The target is DNA damage-inducible gene in SOS regulon, dependent on cyclic AMP and H-NS, from Shewanella.

Target sequence: MAVITQFVVVRDGVEKMTFTSKKEADAYDKMLDIADSLIPFIDNAECGLDEATTEKLAFYFATHKDDLSSLLKGTSPNVATAPVKKAARKAAEND

Starting minibinder sequence: DNKEYEATVNVGGRSWVASVVLDGNGNAVVKIYPNEPDKYIIKTFYVTGAENLLEIERILRRASREEPELREYVEVFEKVVKVLQ

Backbone model:
Amino acid sequence: MAVITQFVVVRDGVEKMTFTSKKEADAYDKMLDIADSLIPFIDNAECGLDEATTEKLAFYFATHKDDLSSLLKGTSPNVATAPVKKAARKAAEND
Amino acid sequence: DNKEYEATVNVGGRSWVASVVLDGNGNAVVKIYPNEPDKYIIKTFYVTGAENLLEIERILRRASREEPELREYVEVFEKVVKVLQ
């Protein structure tokens, strides 16, 4: 007899991501909550962004919350940029 | 020829939904999640060696002895079996 278990994170009837670990599922679930909270925060900046752009920014900030938090405290973390060229820029990081 | 069950039960002051699909070949998929409209995490069990709800319950209870985080879900399933019986 065998049992295999999974945890599936759901938002608005859509299965977003599947994990084998409850810890990972909970972390992803919390990241999505953070992104949801950031949407109205970004909207309040009144930059005229469309809904899709606001959602992308919210998701980006939530995914990179530790780096964002460091920047807000005035710390200088390694900040990720454009995905295709990031590896080259990261390797060239200087003091 | 699949057999499908669905029930909603209250455990620990919380409403839970459970669904079961049995495939007739000893395989079952059990999904357990809070009865919430928008945001939840589904606990999915893929069970082998079970042909009915009582056999699934026994297998899940055994698994929960070795993995305490499963005990809440097994408690939900136990109530589901009682409701469907």

All structures here are modelled, and every effect on binding is a prediction from those models rather than a measurement.

## Variant 1: T48S

Binder T48, on strand 4, makes a backbone hydrogen bond with target A2. What happens when serine removes its methyl group?

Prediction: The replacement is tolerated, ranking about level with the starting design, which remains the incumbent. S48 keeps the bond to A2 and adds one to the backbone of target M1. That addition brings no evident benefit, perhaps because a chain terminus tends to be mobile.

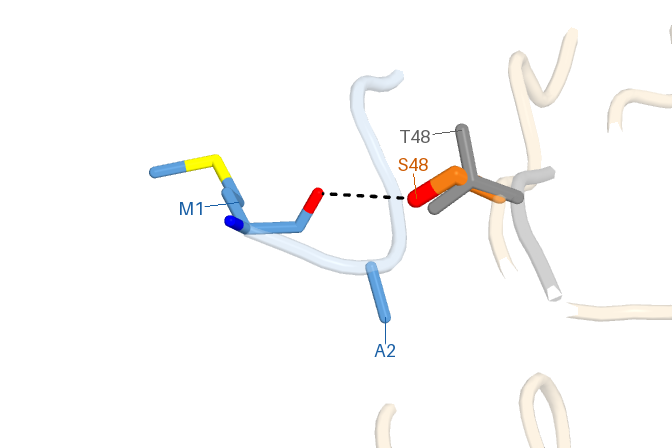
T48S beside target M1 and A2, with the old side chain gray, the new one orange and target residues blue. In every panel, a dashed line is a polar contact in that particular model; the description keeps to bonds found in a majority of the models.

## Variant 2: Y40T

On the same strand, binder Y40 pairs its backbone with target V10 and rests its ring against that valine. Can threonine, a good strand former, stand in?

Prediction: The variant ranks lower and is dropped. T40 keeps the backbone bond but loses the side-chain contact. Other contacts shift, and the hydrogen bonds from binder D38 to target D12 and binder Y46 to target Q6 disappear. The ring may help hold the strand in position.

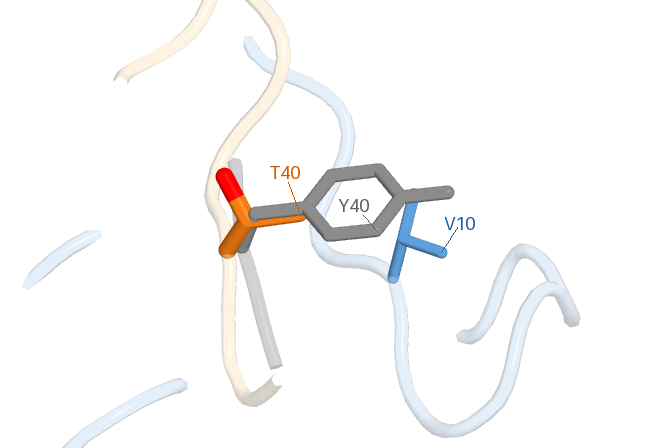
Y40T with target V10.

## Variant 3: F45K

Binder F45, also on strand 4, lies against target V3 and T5. How does a flexible, charged lysine fare here?

Prediction: The modelled interface deteriorates, so F45 stays. K45 touches both residues and hydrogen-bonds to T5, while binder K43 loses its own hold on T5. One hydrogen bond has merely displaced another, and lysine is probably a poorer cover for the nonpolar V3 than a ring.

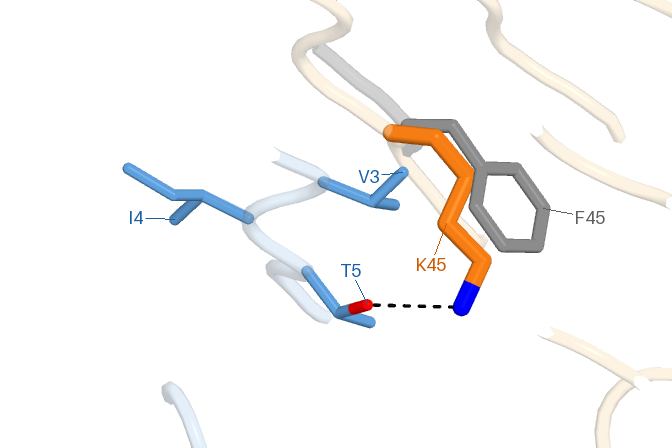
F45K with target V3, I4 and T5.

## Variant 4: I42W

Binder I42 sits mid-strand, backbone-bonded to target V8, with its side chain touching V10. What does the much larger tryptophan do?

Prediction: It is strongly damaging in the model and is rejected. The binder no longer has a reliable placement, so there are no new contacts to read. A rigid indole may be too bulky to fit while the two backbones stay paired.

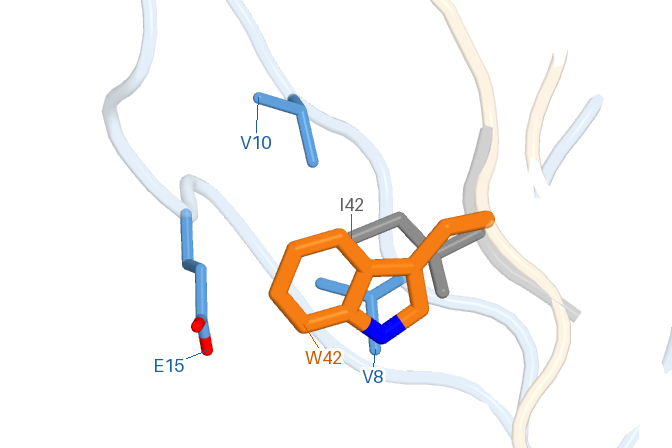
I42W with target V8, V10 and E15.

## Variant 5: I41S

Binder I41 reaches F7 and V9 on the target's strand, and A25 and D29 on its helix. Would a small, polar serine serve in that space?

Prediction: This variant ranks far lower, with no dependable docking arrangement, and I41 is retained. Serine would probably leave a gap between the target's strand and helix, while placing a hydroxyl among largely nonpolar groups.

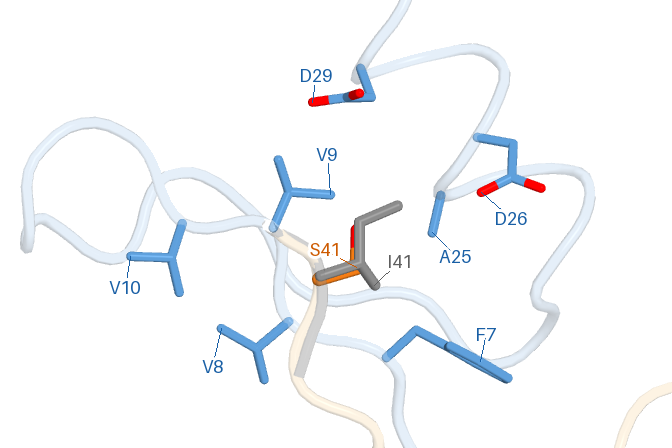
I41S with target F7, V8, V9, V10, A25, D26 and D29.

## Variant 6: I41A

Alanine is small but nonpolar. What follows when it takes the place of binder I41 among target F7, V9, A25 and D29?

Prediction: The replacement is predicted to destabilize the complex severely and is discarded. Again the model cannot settle on a binding position. Since alanine has no hydroxyl, polarity alone cannot explain both results. The likelier common cause is the loss of isoleucine's nonpolar volume.

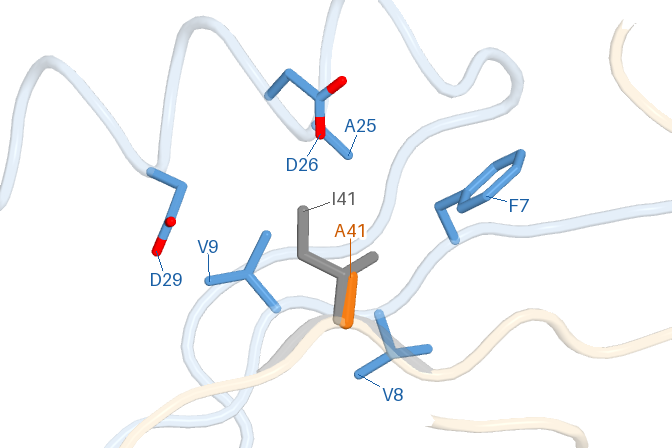
I41A with target F7, V8, V9, A25, D26 and D29.

## Variant 7: I42L

Binder I42 bonds to the backbone of target V8 and leans on V10. Leucine has the same size but branches farther out. Does that matter?

Prediction: The ranking hardly moves, and the incumbent stands. L42 preserves the backbone bond and turns its side-chain contact from V10 to V8. Nearby, binder I41 trades target V9 for D26, and binder E69 meets target F7. Taken with I42W, this suggests that position 42 accepts some change of shape at moderate size.

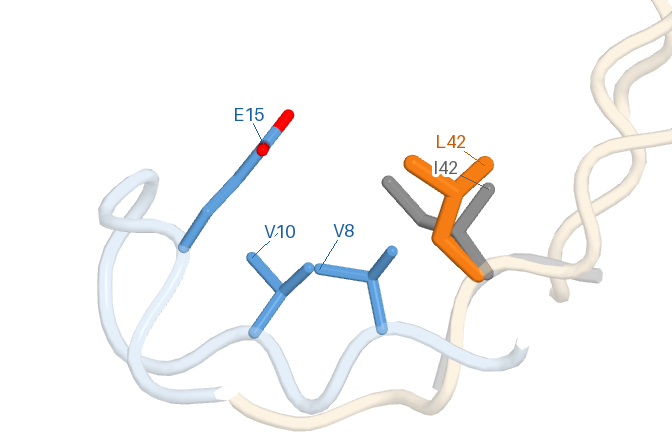
I42L with target V8, V10 and E15.

## Variant 8: K39W

Binder K39, early in strand 4, runs alongside target R11 and forms a salt bridge with D33. What comes of exchanging its charge for a broad aromatic surface?

Prediction: The variant falls far below the incumbent and is set aside. Its position on the target is too uncertain to assign contacts. Tryptophan cannot form the salt bridge, and its bulk may add to the harm.

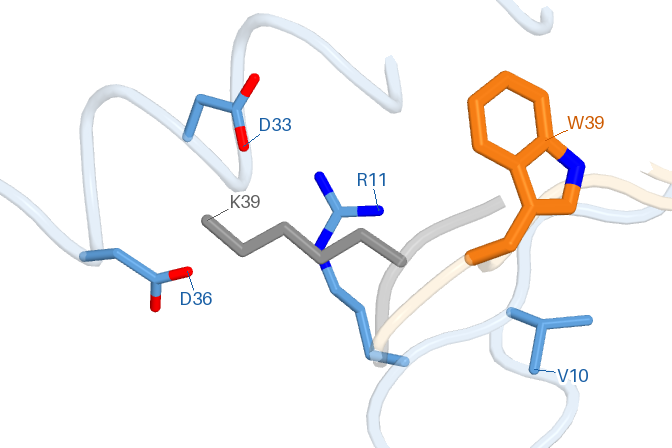
K39W, laid onto the earlier design's pose, with target V10, R11, D33 and D36.

## Variant 9: D38R

Binder D38, in the loop before strand 4, shares a backbone hydrogen bond with target D12, and their negative charges lie close together. What does reversing the binder's charge do?

Prediction: The modelled interface improves, and D38R becomes the incumbent. R38 keeps the backbone bond and forms a salt bridge with D12. The likely explanation is that one replacement both removes a repulsion and supplies an attraction.

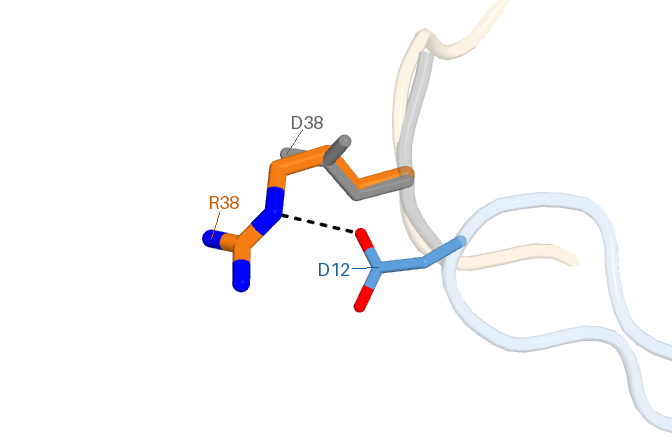
D38R with target D12.

## Variant 10: T44I

Binder T44 engages the target through a backbone bond to Q6. Isoleucine keeps the branching that suits a strand but has no hydroxyl. How does it compare?

Prediction: It ranks higher, making D38R/T44I the incumbent. I44 retains the Q6 bond and reaches target V8, while binder Y73 gains contact with target F7. The binder gives up a T48 hydrogen bond to target A2 and an I59 contact with target M1. Added nonpolar contact near the middle of the strand plausibly outweighs those losses at its end.

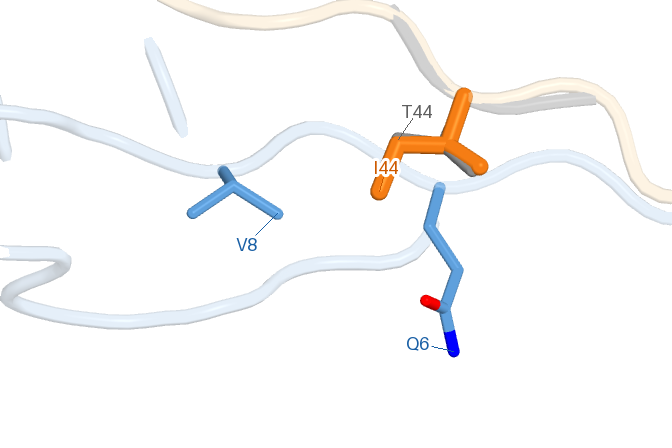
T44I with target Q6 and V8.

## Variant 11: Y40M

Binder Y40 still meets target V10 through both backbone and ring. Can methionine, long and nonpolar, do the same job?

Prediction: The replacement is predicted to be very damaging, and Y40 stays. Yet M40 preserves both interactions with V10, and binder I41 gains a contact with target D26. The contacts do not explain the drop. Tyrosine's flat, rigid shape may provide support that a flexible chain cannot.

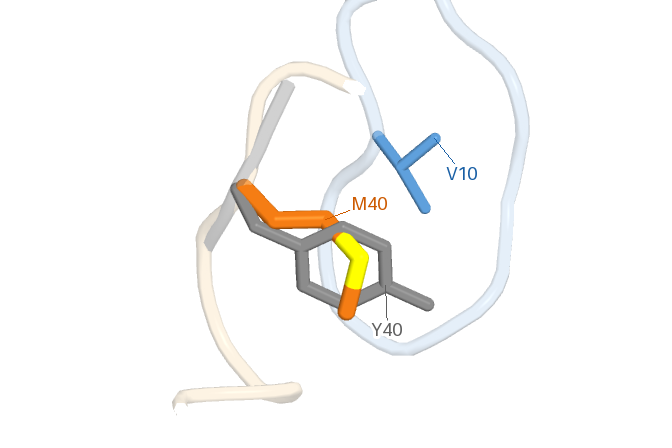
Y40M with target V10.

## Variant 12: Y40A

What happens if binder Y40, with its ring against target V10, is trimmed to alanine?

Prediction: The modelled interface deteriorates sharply, leaving the incumbent in place. A40 holds only the backbone bond to V10, and binder I41 shifts from target V9 to D26. Threonine, methionine and alanine all rank below tyrosine, which points to a need for the aromatic side chain beyond simply touching V10.

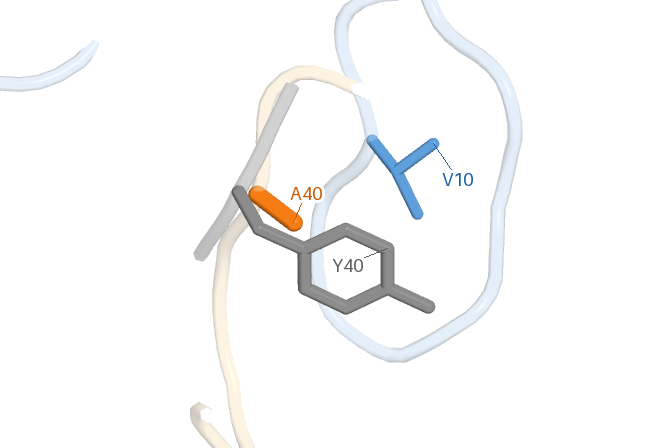
Y40A with target V10.

## Variant 13: Y73M

Binder Y73, on helix 2, touches target F7 and K22. How does a tyrosine-to-methionine replacement play out here?

Prediction: It is tolerated, with no clear change in rank, and is not carried forward. M73 has no consistent contact with the target, and binder K43 loses its hydrogen bond and side-chain contact with target T5. These interactions appear to contribute little. The same chemical exchange can thus be costly at position 40 and neutral at 73.

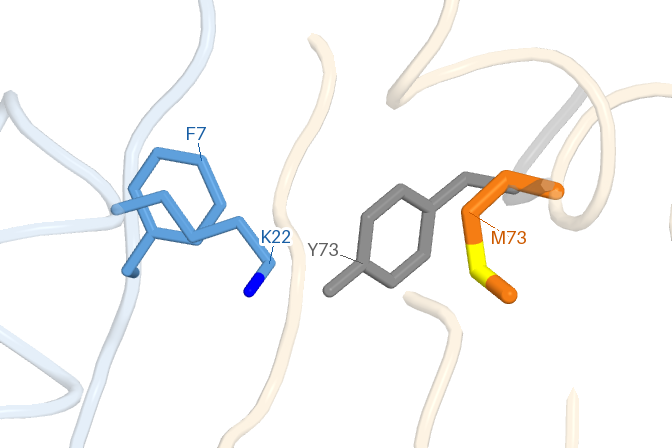
Y73M with target F7 and K22.

## Variant 14: K39Y

In the incumbent, binder K39 lies along target R11 and forms salt bridges with both D33 and D36. What is the effect of tyrosine, an aromatic smaller than tryptophan?

Prediction: The variant ranks lower, so lysine is kept. Y39 still touches R11, but the salt bridges are gone. Both aromatics tried here remove the positive charge and both lose ground, suggesting that pairing with the acidic helix matters more than covering R11.

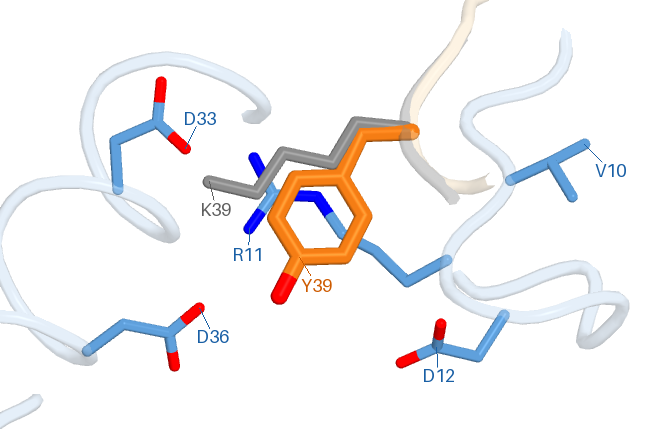
K39Y with target V10, R11, D12, D33 and D36.

## Variant 15: Y46W

Binder Y46, late in strand 4, pairs its backbone with target I4, contacts the I4 and Q6 side chains, and hydrogen-bonds to Q6. What does a larger ring system change?

Prediction: The ranking is essentially unchanged, and the incumbent keeps Y46. W46 reproduces all these interactions. Both residues offer an aromatic face and a hydrogen-bond donor, which probably makes them interchangeable here.

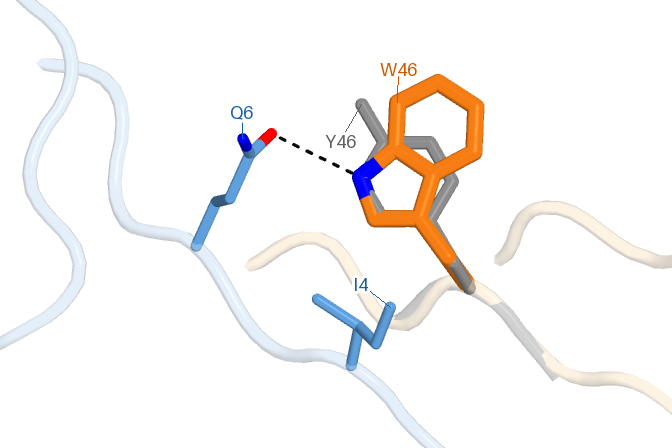
Y46W with target I4 and Q6.

## Variant 16: K43A

Binder K43, in the middle of strand 4, touches target T5 and F7 and hydrogen-bonds to T5. What results from shortening it to alanine?

Prediction: The replacement is predicted to stabilize the complex, and D38R/K43A/T44I is the new incumbent. A43 touches only F7. However, binder E69 now rests against target K22 and hydrogen-bonds to its backbone, and binder I41 adds target D26. Removing a long, charged side chain may let helix 2 settle against the target, at little cost if the T5 bond is as dispensable as Y73M suggests.

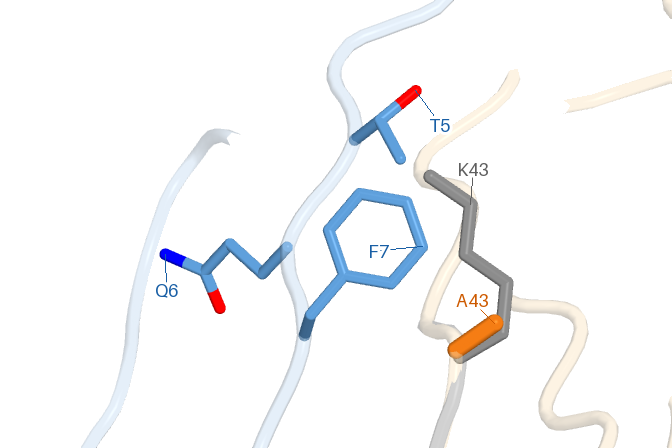
K43A with target T5, Q6 and F7.

## Variant 17: I59W

Binder I59, on helix 1, touches target A2 near the start of the chain. What does tryptophan do at this edge of the interface?

Prediction: The variant ranks alongside the incumbent and is not adopted. W59 maintains the A2 contact, and binder A63 picks up target V3. There seems to be room for bulk but, as with T48S, little reward for extra contact near the target's N-terminus.

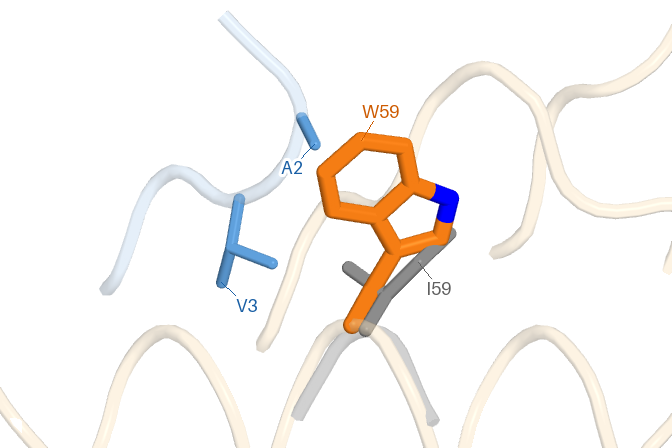
I59W with target A2 and V3.

## Variant 18: I42L

Binder I42, still bonded to target V8 and touching V10, now has A43 and I44 as neighbours. How does leucine behave in this setting?

Prediction: It is again tolerated without a gain, so I42 remains. L42 keeps the backbone bond and moves its side-chain contact to V8. Binder I41 gains target K22 but loses V9 and D29. Similar outcomes in both backgrounds suggest that either aliphatic shape is adequate.

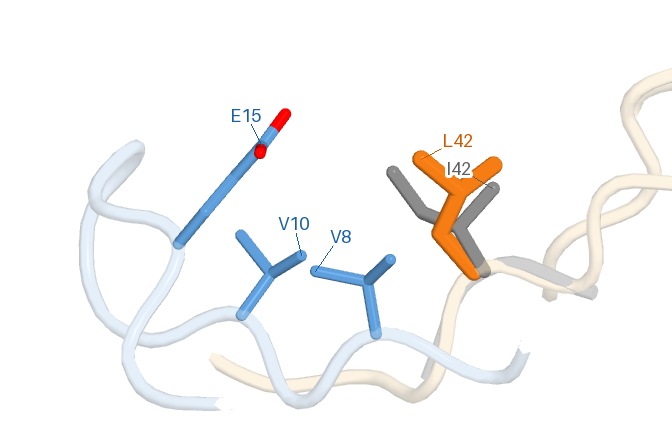
I42L with target V8, V10 and E15.

## The resulting design

The best design overall is D38R/K43A/T44I, which ranks far higher than the start and has a confidently modelled interface.

Final sequence: DNKEYEATVNVGGRSWVASVVLDGNGNAVVKIYPNEPRKYIIAIFYVTGAENLLEIERILRRASREEPELREYVEVFEKVVKVLQ

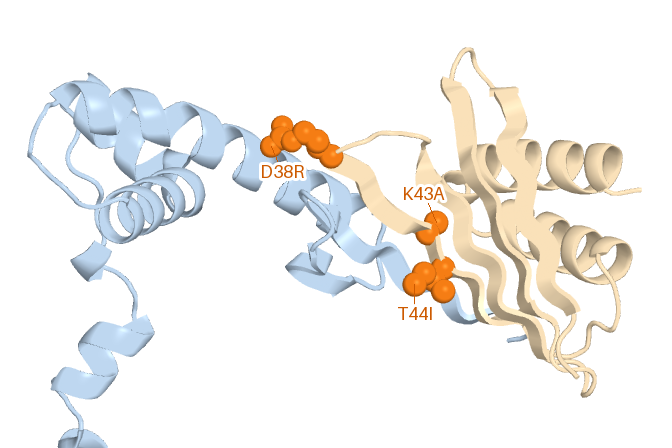
The whole final complex, with the target pale blue, the binder pale orange and side chains that differ from the start as orange spheres.

## What the target wants from a binder

The predictions favor a binder strand that pairs along the target's own, with backbone bonds from binder positions 38, 40, 42, 44, 46 and 48 to target D12, V10, V8, Q6, I4 and A2, respectively.

At one end, they favor positive charge: R38 facing target D12, and K39 facing D33 and D36. Next come the most sensitive residues, Y40 against target V10 and I41 between the target's strand and helix. Position 42 suits isoleucine or leucine, and 43 does better with alanine than lysine. Isoleucine is preferred to threonine at 44, although its contact with target V8 does not persist in the final model. F45 covers target V3 and T5, while 46 accepts tyrosine or tryptophan. Binder positions 48, 59 and 73 tolerate the replacements tried.

The predictions argue against an acid at binder position 38, aromatics in place of K39, losing the ring at 40, small residues at 41, tryptophan at 42 and lysine at 45.